Side chains at the interface of a nanobody and a FeoC like regulator

The starting design is a nanobody that lies against a FeoC like transcriptional regulator from Chromatiaceae, using its three CDR loops and part of its framework. All structures and binding effects described here are computed, and none has been measured.

Target sequence: MLADVRAYLRERPLASLQDIALHLKVPPEVAQELCAVWVRKGRAERIDCASGCANCQLCQGPPAELYRWRD

Starting nanobody: EVQLLESGGGLVQPGGSLRLSCAASGRTISKYIMAWFRQAPGKERELVSEIEPNGKTDYADSVKGRFTISRDNSKNTLYLQMNSLKPEDTAVYYCNALQVRGGRTTQYWGQGTLVTVSS

A model of the two together, with the target as the first chain:
Amino acid sequence: MLADVRAYLRERPLASLQDIALHLKVPPEVAQELCAVWVRKGRAERIDCASGCANCQLCQGPPAELYRWRD
Amino acid sequence: EVQLLESGGGLVQPGGSLRLSCAASGRTISKYIMAWFRQAPGKERELVSEIEPNGKTDYADSVKGRFTISRDNSKNTLYLQMNSLKPEDTAVYYCNALQVRGGRTTQYWGQGTLVTVSS
């Protein structure tokens, strides 16, 4: 599961939690926990598209929880 | 929807320079995250550089200081200026466009352009 998250994130500049959960075929809560492991290790970055977010230009629509792989 | 066509690849000596272009059609790329990836024979495809709609850029450590990503929205074209090329930069380089909409992402790939750095 963790290696699947790494492989998925490395194949794109950015991924949404929804897309990660769909790819892994797990509930978003499980995908979020897996992503949090990589973020805590400093290997992934969480980006939130919400009001006041510096990266709000990335998101066209509702708030989204995004992840980016960091080597 | 979005079609991406890379050009500018070729054979170059170590220390040389190349400029890759990625012409986009179908939609304007001004609101997309644009990126260059590369894949060397027998290796995983890796992110080389990206540029966000606001102009923020990022680079893989292996190319930082040597490569420059840029975008010309009036020509709907993404560029990668590659200086001080090394044999380890040999790979097929791919253009990528990514859009985030409604909590989903849509990704478009070009066909790639080959860069060979050989003495």
């Amino acid at each position: 599961m963790l290696a699947d998250v790494r492989a998925y994130l490395r194949e794109r500049p950015l991924a949404s939690l929804q897309d990660i959960a769909l790819h892994l075929k797990v509930p978003p809560e499980v995908a979020q926990e897996l992503c949090a492991v990589w973020v805590r290790k400093g290997r992934a970055e969480r980006i939130d598209c919400a009001s006041g977010c510096a990266n709000c230009q990335l998101c066209q629509g509702p708030p989204a929880e995004l992840y980016r792989w960091r080597d | 929807e979005v079609q991406l066509l890379e050009s500018g690849g070729g054979l170059v000596q170590p220390g040389g320079s190349l400029r890759l272009s990625c012409a986009a059609s179908g939609r304007t790329i001004s609101k997309y995250i644009m990126a260059w990836f590369r894949q060397a024979p027998g290796k995983e495809r890796e992110l080389v550089s990206e540029i966000e709609p606001n102009g923020k850029t990022d680079y893989a450590d292996s190319v930082k200081g040597r490569f420059t990503i840029s975008r010309d929205n009036s020509k709907n074209t993404l560029y990668l200026q590659m200086n001080s090329l090394k044999p380890e930069d040999t790979a097929v380089y791919y253009c990528n466009a990514l859009q985030v909409r409604g909590g989903r992402t849509t990704q478009y790939w070009g066909q790639g352009t080959l860069v060979t750095v050989s003495s």

Numbering runs sequentially along each chain and follows no antibody scheme. The binder's Ile33, Ala35, Phe37, Asn96 and Leu98 gather around the target's Pro13 and Leu14. In CDR3, Val100 and Gly102 form backbone hydrogen bonds with target Gln60, while Arg104 and Thr105 hold target Asp19. The binder's Glu50 and Glu52 form salt bridges with target Arg68. Each trial mutates the running best, initially this design, and is compared with it.

Trial 1 is E52Y/R101Y/R104N. Glu52 rests on target Leu58 beside its salt bridge, Arg101 grazes target Gln60, and Arg104 lies along target Gln18, Asp19 and Leu22. Predicted binding is weaker, and the model cannot place the variant reliably. Giving up charge pairs at both ends of the interface may contribute.

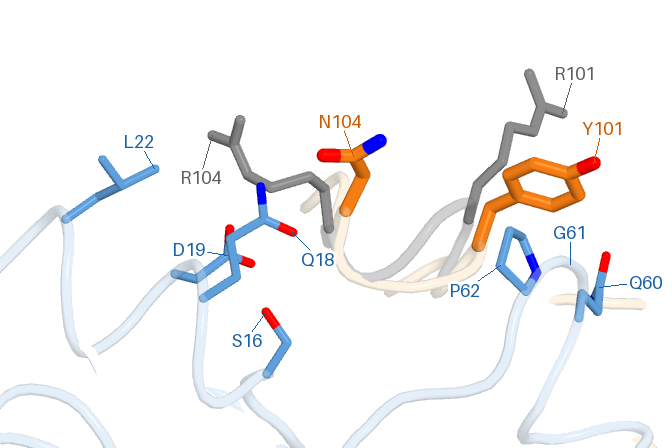
R104N and R101Y near target Gln18, Asp19, Leu22 and Gln60, with old side chains gray, new ones orange and target residues blue. Only one of the repeated predictions is pictured each time, with dashes for its possible hydrogen bonds; the text follows the consensus of the predictions, so the two can differ.

Trial 2, I33L/R101V/R104F, replaces the same arginines along with Ile33, which touches target Leu14 and Leu58. Computed binding goes up, and this becomes the running best. Leu33 now meets target Pro13 and Leu14, Phe104 lies on target Gln18 and Asp19, and Val100 reaches target Leu58 as Glu52 leaves it. Better nonpolar packing may explain the gain. The salt bridge from position 104 appears dispensable.

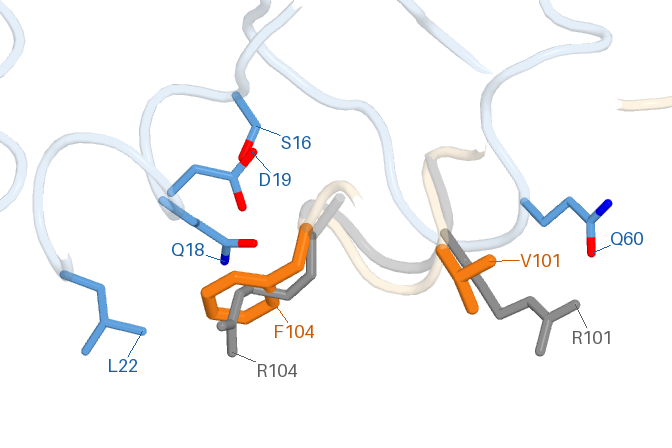
R104F and R101V with target Ser16, Gln18, Asp19, Leu22 and Gln60.

Trial 3 makes E52Y/G102P. Glu52 now only brushes target Arg68, and Gly102 sits lightly against target Gln18, Gln60 and Pro62. The variant is far less likely to bind, by the model, and has no dependable pose. Proline restricts the backbone and cannot donate a hydrogen bond, which may disturb CDR3, though the tyrosine could also be responsible.

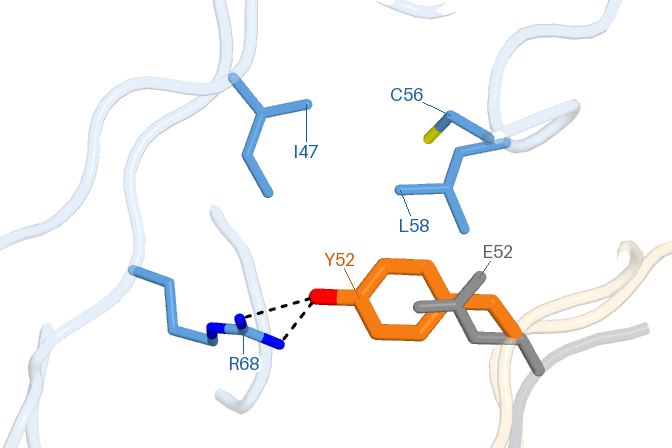
E52Y beside target Ile47, Cys56, Leu58 and Arg68.

Trial 4 is K31Y/V100A/G102L. Lys31 skims target Gln57, Leu58 and Gln60, Val100 nestles against target Leu58, Cys59 and Leu66, and Gly102 makes only light contact. Predicted binding is much weaker. Tyr31 gains packing with target Gln57, and Ala100 and Leu102 hydrogen bond to the target's backbone, but alanine no longer packs against Leu58 or Leu66. Backbone bonds probably cannot make up for an underfilled hydrophobic patch.

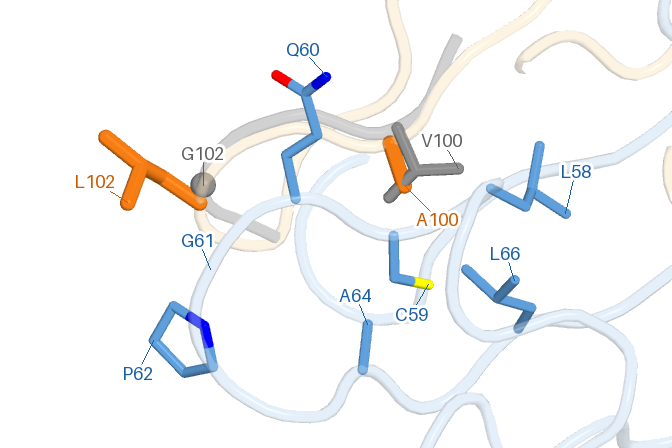
V100A and G102L among target Leu58, Cys59, Gln60, Pro62 and Leu66.

In trial 5, L33P/E50Y/F104Y, the old residues are Leu33 on target Pro13 and Leu14, Glu50 paired with target Arg68, and Phe104 on target Gln18 and Asp19. Computed binding drops sharply, with no trustworthy placement. Proline may distort the strand leaving CDR1, and tyrosine cannot replace the charge of Glu50, but the effects are not separable.

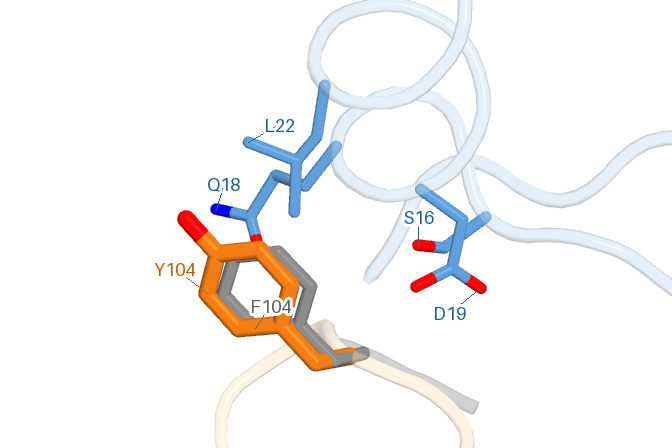
F104Y with target Ser16, Gln18, Asp19 and Leu22.

Trial 6 is L98M/G103R/T105I. Leu98 covers target Pro13 and Leu14, the Gly103 backbone bonds to target Ser16, and Thr105 touches target Ala15 and hydrogen bonds to Asp19. The variant underperforms badly in silico, and its pose is uncertain. Isoleucine lacks the threonine hydroxyl, so losing a bond to the aspartate is one plausible cause.

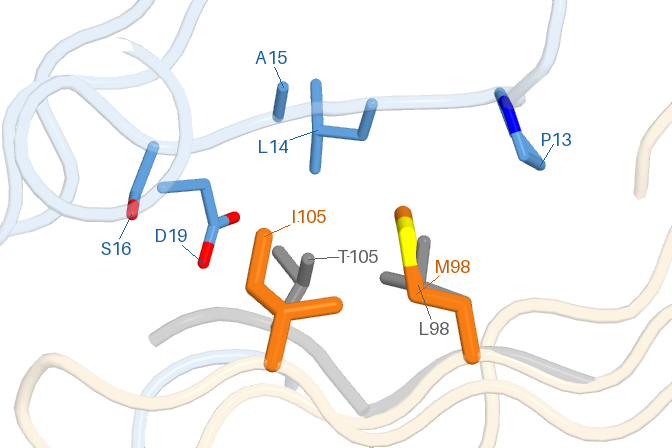
T105I and L98M laid onto the earlier design's pose, near target Pro13, Leu14, Ala15, Ser16 and Asp19.

Trial 7 makes Y32F/Q99E/F104G. Tyr32 and Gln99 are at the margin of target Leu58, with Gln99 also near Gln60, and Phe104 covers target Gln18 and Asp19. Computed binding goes down. Phe32 and Glu99 make no lasting contact, and Gly104 hardly reaches the target. Removing the ring likely leaves that helix surface uncovered.

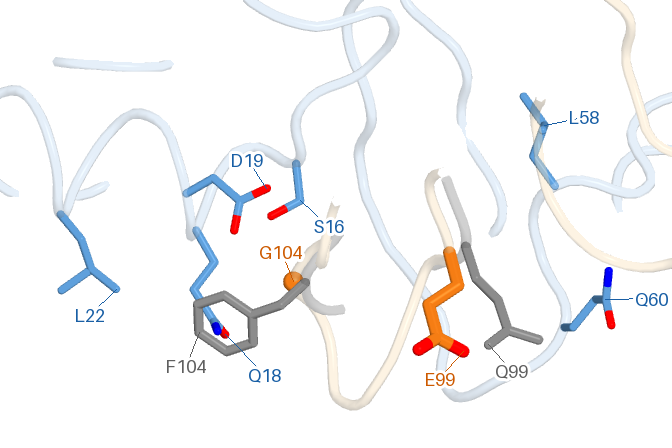
F104G and Q99E with target Gln18, Asp19, Leu58 and Gln60.

Trial 8, L33I/V101P/F104Y, changes Leu33 on target Pro13 and Leu14, Val101 at the edge of target Gln60, and Phe104 on the helix. These mutations are predicted to weaken binding greatly, and no clear pose emerges. Both variants with Tyr104 have fared poorly, but each also introduces a proline, so the added hydroxyl cannot be singled out.

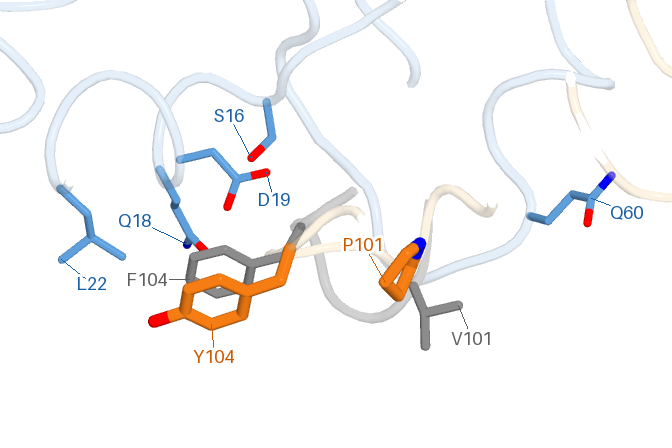
F104Y and V101P near target Gln18, Asp19 and Gln60.

Trial 9 is E52W/L98Y/V100S. Glu52 is loosely beside target Arg68, while Leu98 and Val100 cover the hydrophobic patches at target Pro13 and Leu58, respectively. Predicted binding is far weaker, without a settled pose. Serine, like alanine earlier, is probably too small for position 100, and the new aromatic rings may crowd their neighbors.

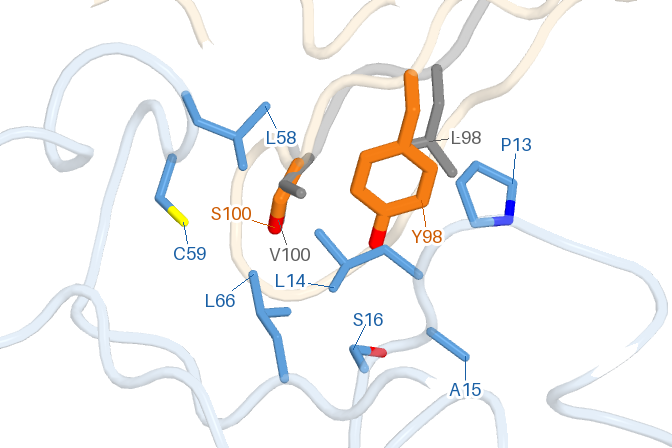
V100S and L98Y with target Pro13, Leu14, Leu58, Cys59 and Leu66.

Trial 10 combines Q99E/V101P, at residues that only graze target Gln60 and, for Gln99, Leu58. By the model, the variant is much less likely to bind, and its placement is unresolved. Glu99 was compatible with a defined pose in trial 7, whereas neither Pro101 variant has one. This suggests that proline disturbs the backbone pairing with target Gln60.

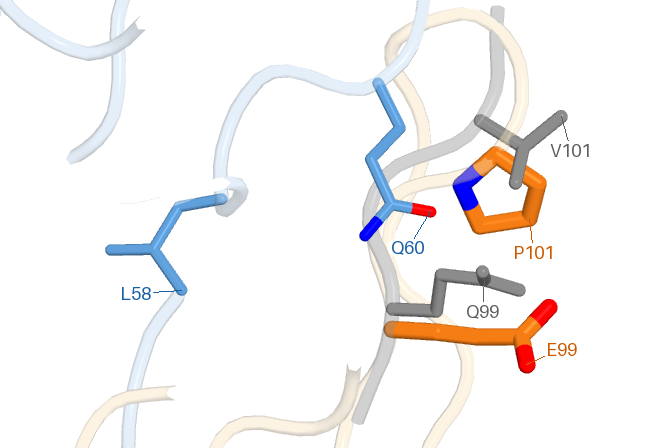
V101P and Q99E beside target Leu58 and Gln60.

Trial 11 is N54R/G102V/G103R. Asn54 brushes target Asn55 and Gln57, Gly102 lies near target Gln60, and Gly103 bonds to target Ser16. The variant underperforms in silico. Arg54 packs against target Gln57 and Arg103 against Gln18, keeping the Ser16 bond, while Val102 makes no stable contact. The added contacts do not explain the loss, but this turn may need glycine's flexibility.

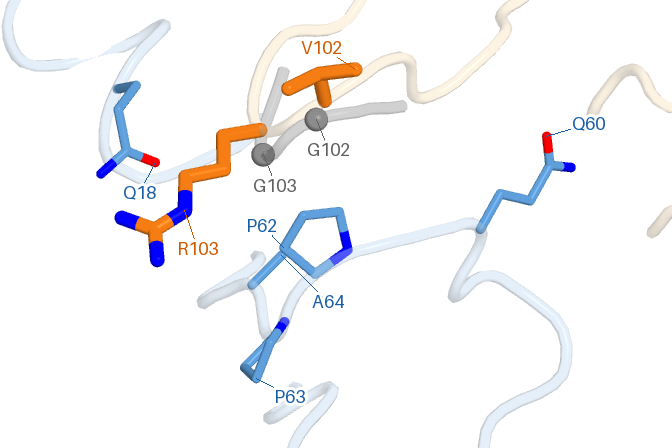
G103R and G102V near target Gln18, Gln60, Pro62 and Ala64.

Trial 12 makes K31G/T106K. Lys31 is in faint contact with target Gln57, Leu58 and Gln60, and Thr106 has no regular partner. Predicted binding is stronger, and both mutations are carried forward. Gly31 only skims target Gln57 and Leu58, and Lys106 finds no steady partner either. The contacts offer no explanation, though loop shape may matter.

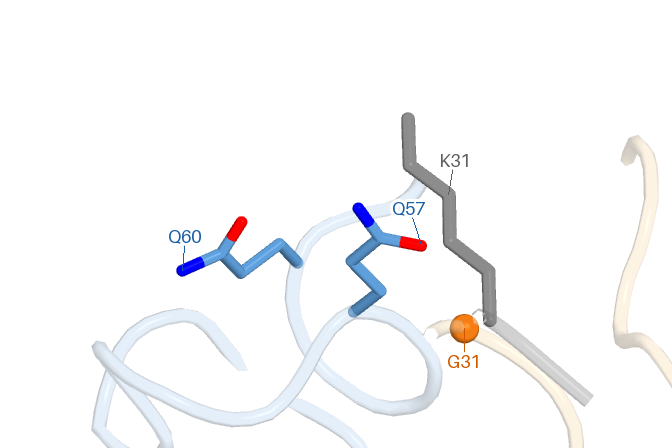
K31G with target Gln57 and Gln60.

Trial 13 is N54S/N96Q. Asn54 just reaches target Asn55, and Asn96 rests on target Pro13. Computed binding falls steeply. Ser54 loses contact and Gln96 scarcely meets the proline. The binder also loses the packing of Ala35 on target Pro13 and Phe37 on target Glu11, and the salt bridge from Asp58 to target Arg70. The longer glutamine may push a closely fitted surface apart.

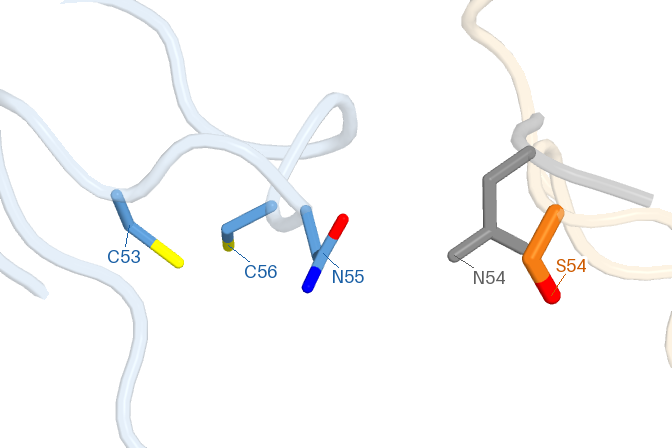
N54S beside target Cys53, Asn55 and Cys56.

Trial 14, L33I/E52D, alters Leu33 on target Pro13 and Leu14 and shortens Glu52 near target Arg68. The pair is predicted to weaken binding considerably. Ile33 touches target Leu58 instead, Ala35 comes off target Pro13, and Asp52 has no stable contact. Leucine's branching, farther from the backbone, may suit the Pro13 patch better, although the aspartate could share the blame.

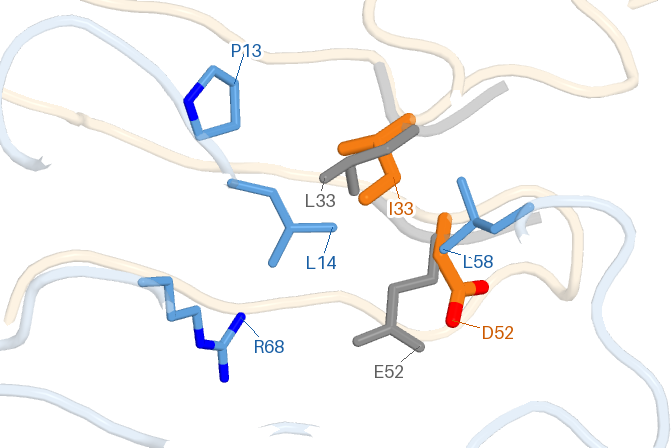
L33I and E52D with target Pro13, Leu14, Leu58 and Arg68.

Trial 15 is P53E/D58A. The binder's Pro53 sits on target Leu58, and its Asp58 pairs with target Arg70. Predicted binding is much weaker, and the model settles on no pose. Putting a charge against leucine and deleting a salt bridge could each be costly.

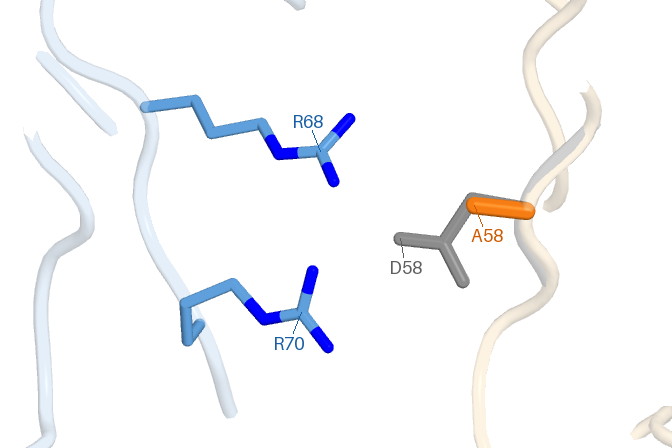
D58A laid onto the earlier design's pose, beside target Arg68 and Arg70.

Trial 16 makes S30H/L33V/L98Y. Ser30 grazes target Gln57, and both leucines cover target Pro13 and Leu14. The variant underperforms by a wide margin in silico and cannot be placed with confidence. Shrinking one leucine and enlarging the other probably spoils their shared fit.

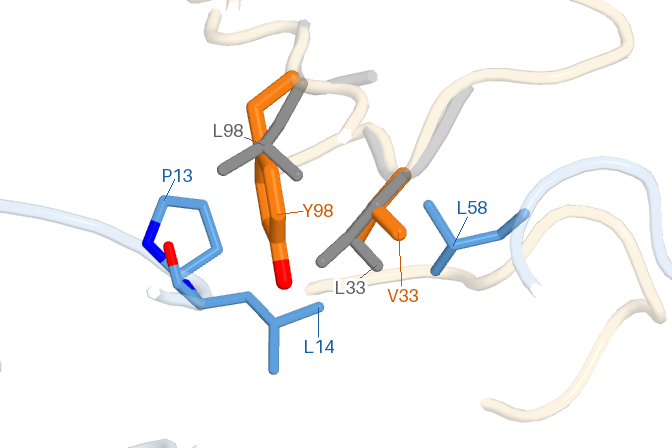
L98Y and L33V laid onto the earlier design's pose, with target Pro13, Leu14 and Leu58.

Trial 17 is I29V/Y32F/E52L. Ile29 and Tyr32 have no persistent contact, and Glu52 remains at the fringe of target Arg68. Computed binding goes up, and the mutations are kept. Val29 stays clear, Phe32 brushes target Leu58, and Leu52 lightly meets target Ile47, Asn55 and Arg68. Nearby, Asn54 packs against target Ala54, Lys56 pairs with target Glu45, and Gln99 settles on target Gln60. A medium nonpolar side chain may let CDR2 sit closer, but no trial isolates it.

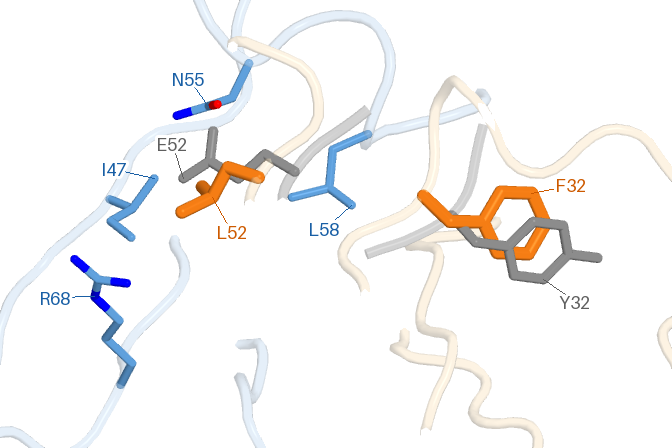
E52L and Y32F near target Ile47, Asn55, Leu58 and Arg68.

The best design overall is that of trial 17, carrying I29V/K31G/Y32F/I33L/E52L/R101V/R104F/T106K. Its predicted binding is far stronger than that of the start, with moderate confidence in the modelled interface.

Final nanobody: EVQLLESGGGLVQPGGSLRLSCAASGRTVSGFLMAWFRQAPGKERELVSEILPNGKTDYADSVKGRFTISRDNSKNTLYLQMNSLKPEDTAVYYCNALQVVGGFTKQYWGQGTLVTVSS

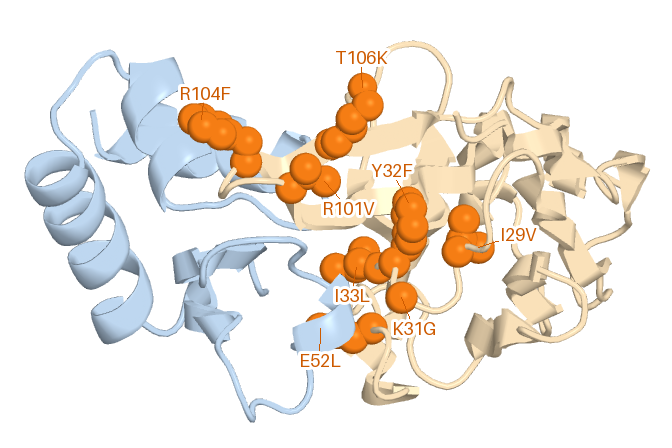
The final complex, with the target pale blue, the binder pale orange and side chains that differ from the start as orange spheres.

The predictions favor a binder that fits two hydrophobic patches closely. Target Pro13 and Leu14 suit leucines at binder positions 33 and 98, supported by Ala35, Phe37 and a compact Asn96. The patch around target Leu58, Cys59 and Leu66 suits Val100, with Pro53 alongside. CDR3 does best with glycines at 102 and 103 and its backbone free to bond with target Gln60 and Ser16. At target Gln18 and Asp19, the favored pairing is Phe104 for packing and Thr105 for hydrogen bonds. Glu50 and Lys56 complement target Arg68 and Glu45, and leucine is accommodated at 52.

Since mutations always came in groups, these preferences are inferences. The predictions argue against prolines at 33, 101 or 102, smaller side chains at 100, aromatic rings at 52 or 98, and removal of the acids facing the target's Arg68 and Arg70, Glu50 and Asp58.